User: The target is oxidized purine nucleoside triphosphate hydrolase: MEFADVTLCFLVRDLPDGGRDVLLGQKKTGFGAGKVVGLGGHVEPGESDAEAACREVFEESGVTVHETDLVDAGTVRFVFPARPEWNMRTRLFVAMRWDGEPQESLEIAPEWFAVDNLPVERMWQDAEHWLPMALGGTVLDIDVVLNDDNTTVSHVTHR

The starting design is a 63-residue minibinder: QSPIEKIQALVRVIKRQERALMRRLEKLMKKKKRSKKDKKLMKILEAMIDFLDKLEKKFGYPI

The predicted pose of the binder on its target:
Amino acid sequence: MEFADVTLCFLVRDLPDGGRDVLLGQKKTGFGAGKVVGLGGHVEPGESDAEAACREVFEESGVTVHETDLVDAGTVRFVFPARPEWNMRTRLFVAMRWDGEPQESLEIAPEWFAVDNLPVERMWQDAEHWLPMALGGTVLDIDVVLNDDNTTVSHVTHR
Amino acid sequence: QSPIEKIQALVRVIKRQERALMRRLEKLMKKKKRSKKDKKLMKILEAMIDFLDKLEKKFGYPI
Repeated sequence: MEFADVTLCFLVRDLPDGGRDVLLGQKKTGFGAGKVVGLGGHVEPGESDAEAACREVFEESGVTVHETDLVDAGTVRFVFPARPEWNMRTRLFVAMRWDGEPQESLEIAPEWFAVDNLPVERMWQDAEHWLPMALGGTVLDIDVVLNDDNTTVSHVTHR
Repeated sequence: QSPIEKIQALVRVIKRQERALMRRLEKLMKKKKRSKKDKKLMKILEAMIDFLDKLEKKFGYPI
């Protein structure tokens, strides 16, 4: 089974009132235009997962995350039986420190959300099966298998 | 290289090219004064971005 290598990096901040926010982004281009997603993208040839995560955060938001501030949140493998060319091995990172402020681009509009009130209705349906755990400190090692609609989750396999 | 690997590589390249064009367009949009050449180039970049975006959407790749 062949997987494209992909990263997602979640910037998390503690609020004075004890709450937590996560930085996501509303996509402006591509197949998922209009969806709220994590910051990330393909790992390029010769790049480590950590390098790709930091590069994608900078390209999409203008924010600089140093590799030493990345916290490994594990891996989600998205399996699309009806479209196996869509299979992605997604490495997850969380960062609580960065330089700069998020800026909108032609590609994506960054937006803060409360960790305890994620915008699941604006996200891909699969996100509710893994994102809360990743933000809660679980180091994931899972497969998320899609139904033939390529949108809804059939089942999740824990390794 | 399998057909799946070729499709995955193609999608990655399309996305990279689309982003590069968007960065060029953003630079022109930030200029205080834009020449007739700048305005013509912006229209060309917009058309190229639109073409690549439509191609990406045909593949339906979720990232």

How does it sit on the target?

Expert: Its first helix lays R12, R16, R19 and R23 against the target's acidic E44, E56, E59, E60 and E107, while its M22, L25 and M29 gather around target L106. The second helix touches target G30, and the tail meets a hydrophobic patch including target W86 and M88. All structures and binding effects here are computed, and confirming them would take experiments.

User: Claim: the E5R, E56D, K58E variant and the starting design bind about equally. True or false?

Expert: False; it is predicted to bind better and becomes the incumbent, the design that further mutations build on. Binder E5 sat near the like-charged target E2, whereas R5 packs there and hydrogen-bonds to the target's F3 backbone. Binder D56 still touches target G30, and position 58 makes no lasting contact. Relieving repulsion may help, but no mutation is isolated.

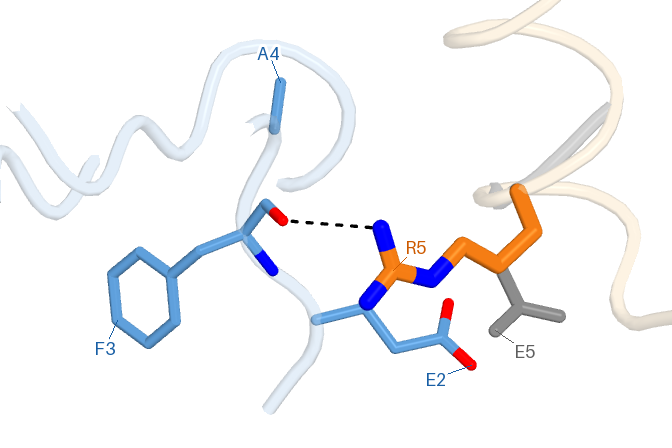
E5R beside target E2, F3 and A4, with the old side chain gray, the new one orange and target residues blue. These views use one predicted model apiece and draw its polar contacts as dashes; only those that persist from model to model count as bonds in the text.

User: Is the R12K, M22F, R23E variant expected to keep, gain or lose binding?

Expert: It is likely to lose a great deal. K12 gives up the salt bridge to target E44, and E23 abandons target E59 and E107, though F22 adds contact with target T29. Losing salt bridges on such an acidic surface is a plausible cause.

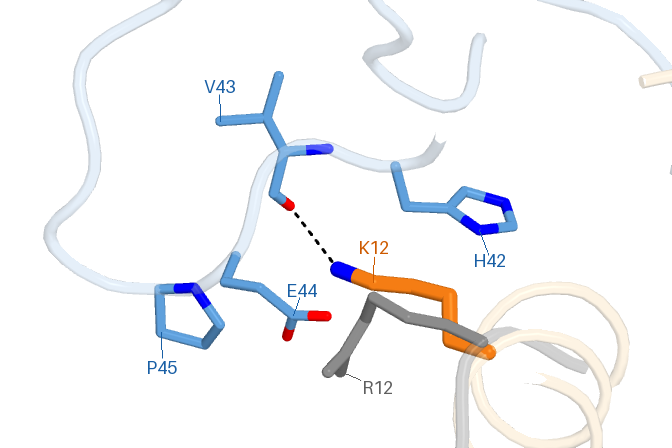
R12K with target H42, V43, E44 and P45.

User: Could E18Y, R23A and D53E cost the binder some grip?

Expert: Yes, the predicted grip loosens. Y18 gains a hydrogen bond to target T29, but E53 stops packing there while keeping its bond to target G30. A23 no longer reaches target E59 or E107. The blame cannot be apportioned.

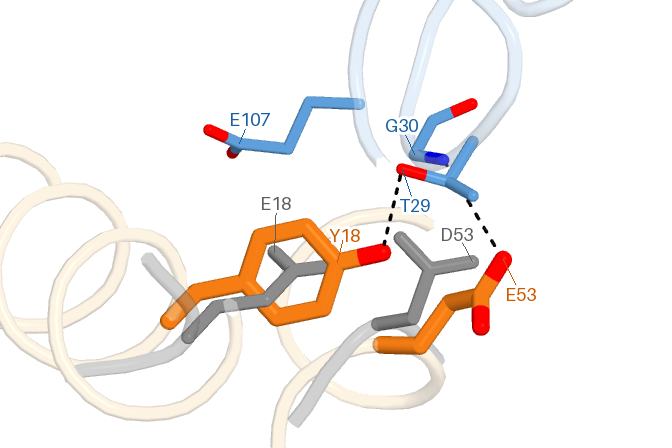
D53E and E18Y with target T29, G30 and E107.

User: Claim: the E18D variant and the incumbent bind about equally. True or false?

Expert: False; it is predicted to bind worse. E18, on the first helix, only grazed target T29 and G30, and the shorter aspartate falls out of reach. Binder I4 and I63 also lose some packing, which this small local change does not readily explain.

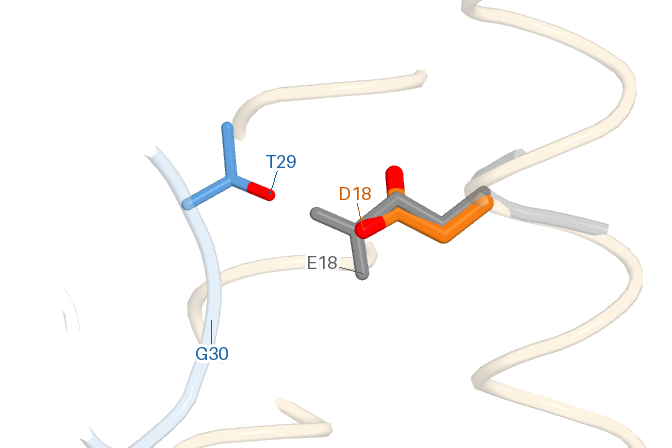
E18D with target T29 and G30.

User: Should R12N with R23H keep, gain or lose binding?

Expert: A large loss is expected. N12 hydrogen-bonds to target H42 but leaves target E44 and P45, and H23 finds no stable partner. Salt bridges again disappear at both positions, apparently with too little in return.

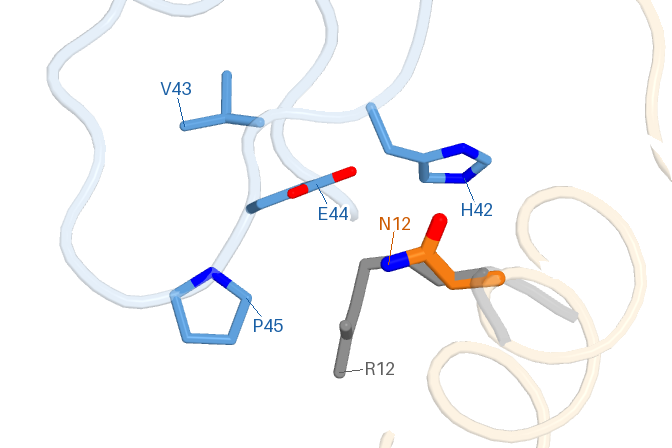
R12N with target H42, V43, E44 and P45.

User: Could R12T, D53S and I63V weaken the grip?

Expert: Yes, the modelled grip loosens sharply. T12 merely brushes target H42, S53 loses packing against target T29, and V63 keeps the tail's packing but loses a backbone hydrogen bond to target K27. Binder R23 is intact this round, so suspicion of R12 replacements grows, although none is isolated.

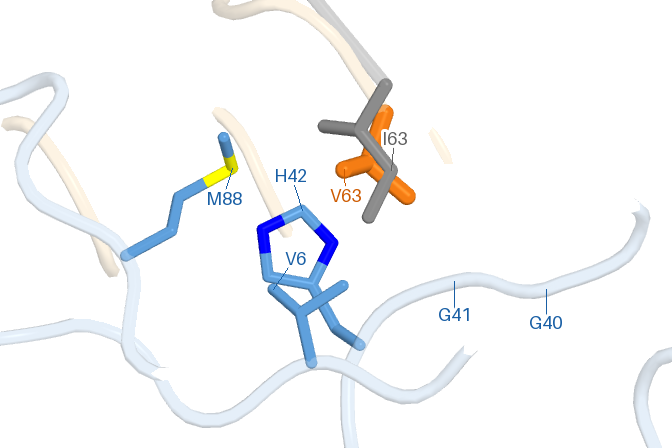
I63V with target V6, G41 and M88.

User: Claim: the R23L variant and the incumbent bind about equally. True or false?

Expert: False; it is predicted to bind better and becomes the incumbent. Leucine trades a salt bridge with target E107 and a hydrogen bond to the target's E59 backbone for packing against that same E59. Binder R19 also gains packing on target E60. Position 23 evidently needs no charge; leucine may suit it by holding a contact that alanine, glutamate and histidine did not.

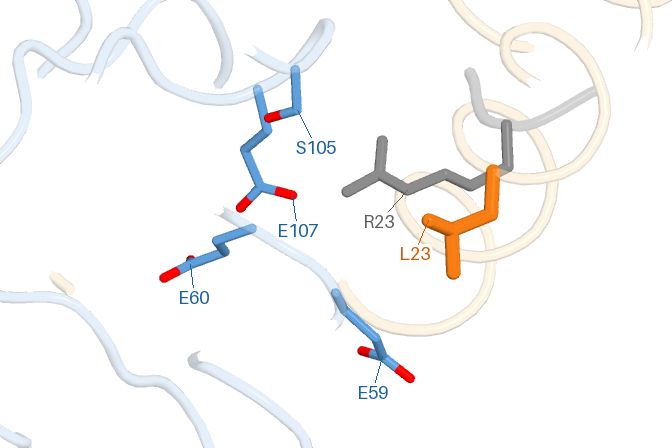
R23L with target E59, E60, S105 and E107.

User: Is the Q8W, M22I, M29W variant expected to keep, gain or lose binding?

Expert: It is likely to lose heavily. W8 spreads over target E2, F3 and A4, swapping a hydrogen bond to the target's E2 backbone for one to its E85 backbone. I22 loses target E107, and W29 leaves target L106. Added bulk seems to fit this helix poorly.

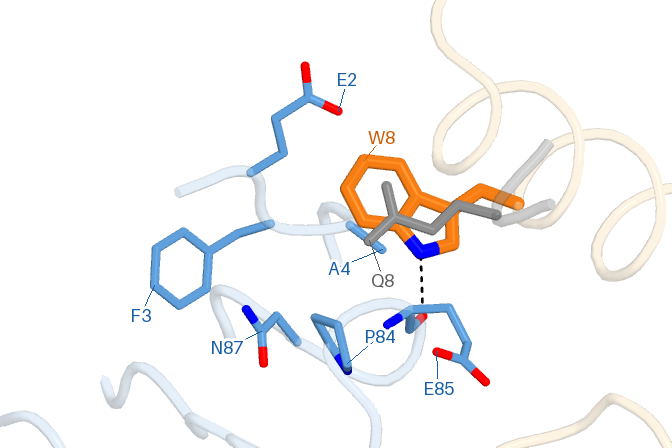
Q8W with target E2, F3, A4 and E85.

User: Could R19H and I63S cost some grip?

Expert: Yes, the predicted grip loosens greatly. R19 formed salt bridges with target E56, E59, E60 and E107; the shorter, mostly neutral histidine keeps some contact but no bridges. In the tail, small polar S63 loses packing against target V6, H42 and M88. Either loss could matter.

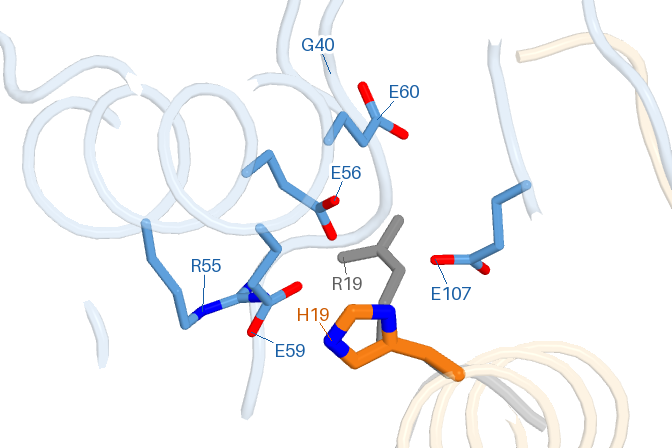
R19H with target E56, E59, E60 and E107.

User: Claim: the Q1M, K15H variant and the incumbent bind about equally. True or false?

Expert: True, about equally in the predictions, so the incumbent stays. Position 1 has no lasting contact either way. H15 packs against target H42 as lysine did and adds a hydrogen bond, while binder Y61 loses its own bond to that residue, perhaps an even trade.

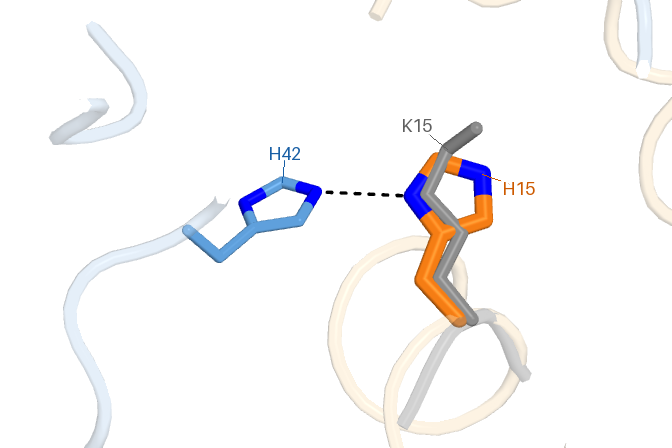
K15H with target H42.

User: Should E18K with Y61M keep, gain or lose binding?

Expert: It is likely to gain binding, and this variant becomes the incumbent. K18 turns a glancing contact into a hydrogen bond with target T29. M61 releases target A4 and H42 but stays on target W86 and M88, and the binder's F59 backbone now bonds to target R83 and W86. Lysine's reach or methionine's flexibility could be responsible.

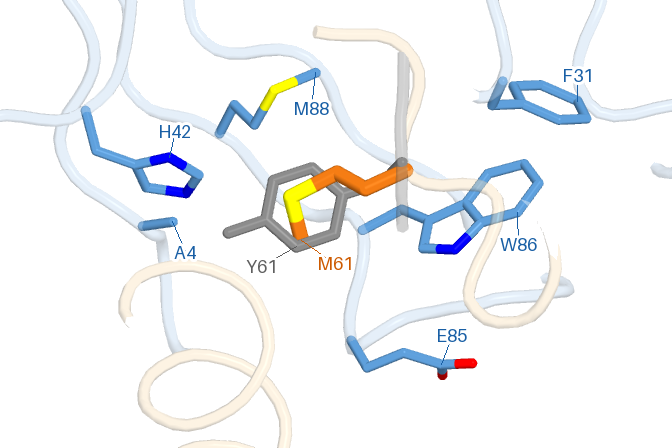
Y61M with target A4, H42, W86 and M88.

User: Could R16I, M22R and D56P weaken the grip?

Expert: Yes, the predicted grip loosens drastically, and the binder cannot be placed reliably, so there are no new contacts to interpret. R16 had bridged to target E59, and M22 had packed against target T29, L106 and E107. Proline may also disrupt the second helix.

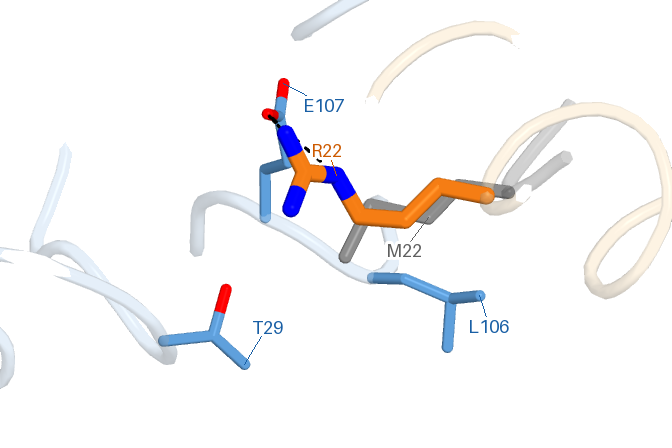
M22R with target T29, L106 and E107.

User: Claim: the R16K, G60E variant and the incumbent bind about equally. True or false?

Expert: False; it is predicted to bind worse. K16 still touches target E44 but loses the salt bridge to target E59. In the tail, binder E60 gains a bridge to target R83, yet M61 slips off target M88 and P62 off target W124. The new charge pair apparently fails to compensate.

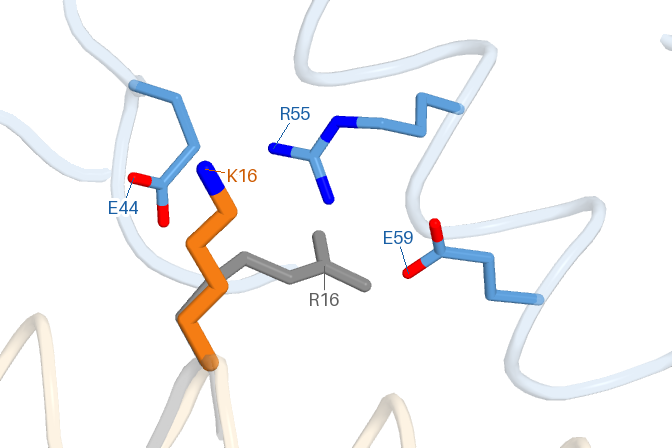
R16K with target E44, R55 and E59.

User: Is I4V expected to keep, gain or lose binding?

Expert: It is likely to keep it, and the incumbent stands. At the start of the first helix, valine stays on target P84 and exchanges contact with target E2 for target E85. Either branched side chain seems adequate.

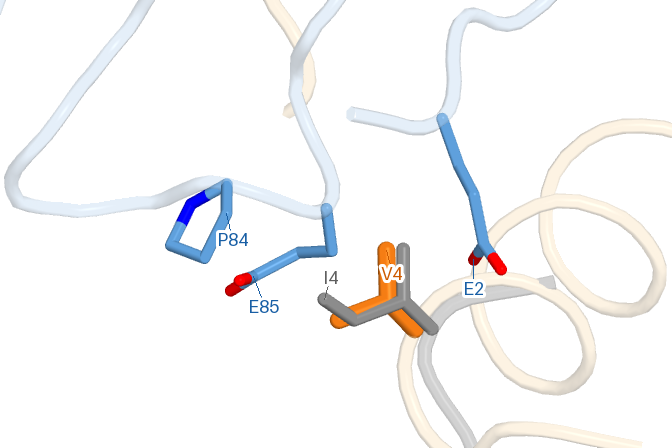
I4V with target E2, P84 and E85.

User: Could Q8L and D53T cost some grip?

Expert: Yes, the computed grip loosens severely. L8 still packs, but its side chain cannot hydrogen-bond to the target's E2 backbone, and T53 loses the bond to the target's G30 backbone. These polar anchors look valuable, though this round cannot separate them.

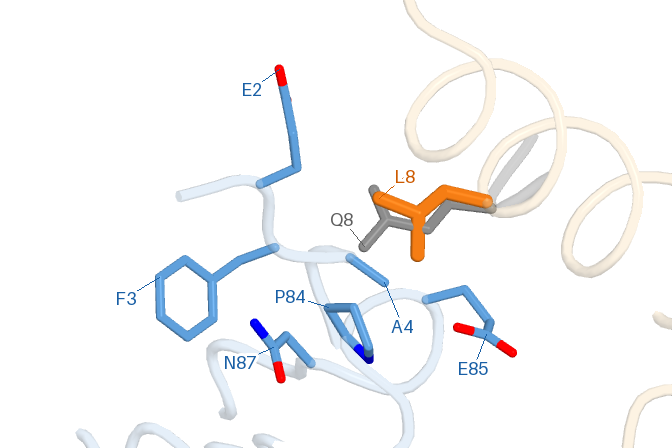
Q8L with target E2, F3, A4 and E85.

User: Claim: the M22N variant and the incumbent bind about equally. True or false?

Expert: True; predicted binding is about equal, and the incumbent stays. Asparagine remains against target L106 and E107, losing target T29 but hydrogen-bonding to target E107. A polar bond seems able to offset the lost packing.

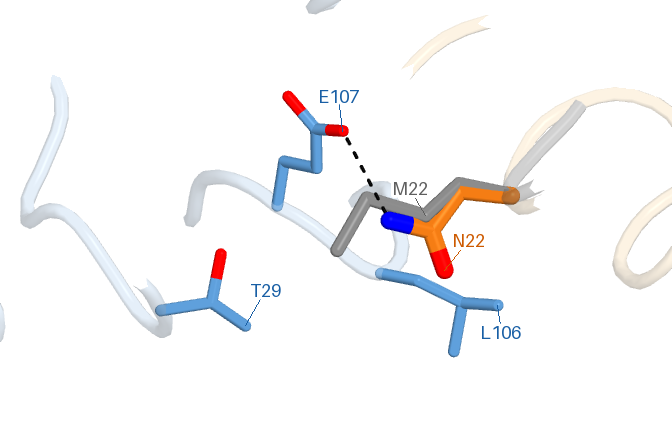
M22N with target T29, L106 and E107.

User: Which design is best overall?

Expert: The one carrying E5R, E18K, R23L, E56D, K58E and Y61M: QSPIRKIQALVRVIKRQKRALMLRLEKLMKKKKRSKKDKKLMKILEAMIDFLDKLDKEFGMPI

It is predicted to bind far better than the start, with a confidently modelled interface.

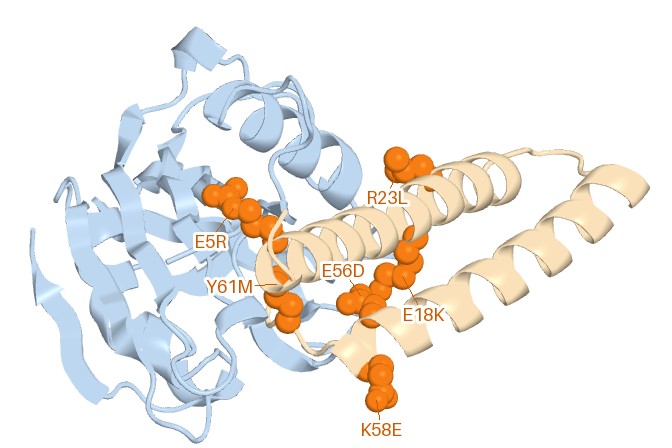
The final complex, with the target pale blue, the binder pale orange and side chains that differ from the start as orange spheres.

User: What does this target want from a binder?

Expert: The predictions favor arginines at binder positions 12, 16 and 19, facing the target's glutamates, but leucine at 23. They favor Q8 and D53 for bonding to the target's backbone, and a hydrophobic tail of M61, P62 and I63 against target V6, W86 and M88. R5 near target E2 and K18 near target T29 accompany gains, while position 4 tolerates valine, 15 histidine and 22 asparagine.

They disfavor shortening those arginines, aspartate at 18, hydrophobic replacements at 8, serine at 63 and proline in the second helix. Most of these preferences are inferred from combined mutations; the benefit of R23L and the cost of E18D are each seen alone.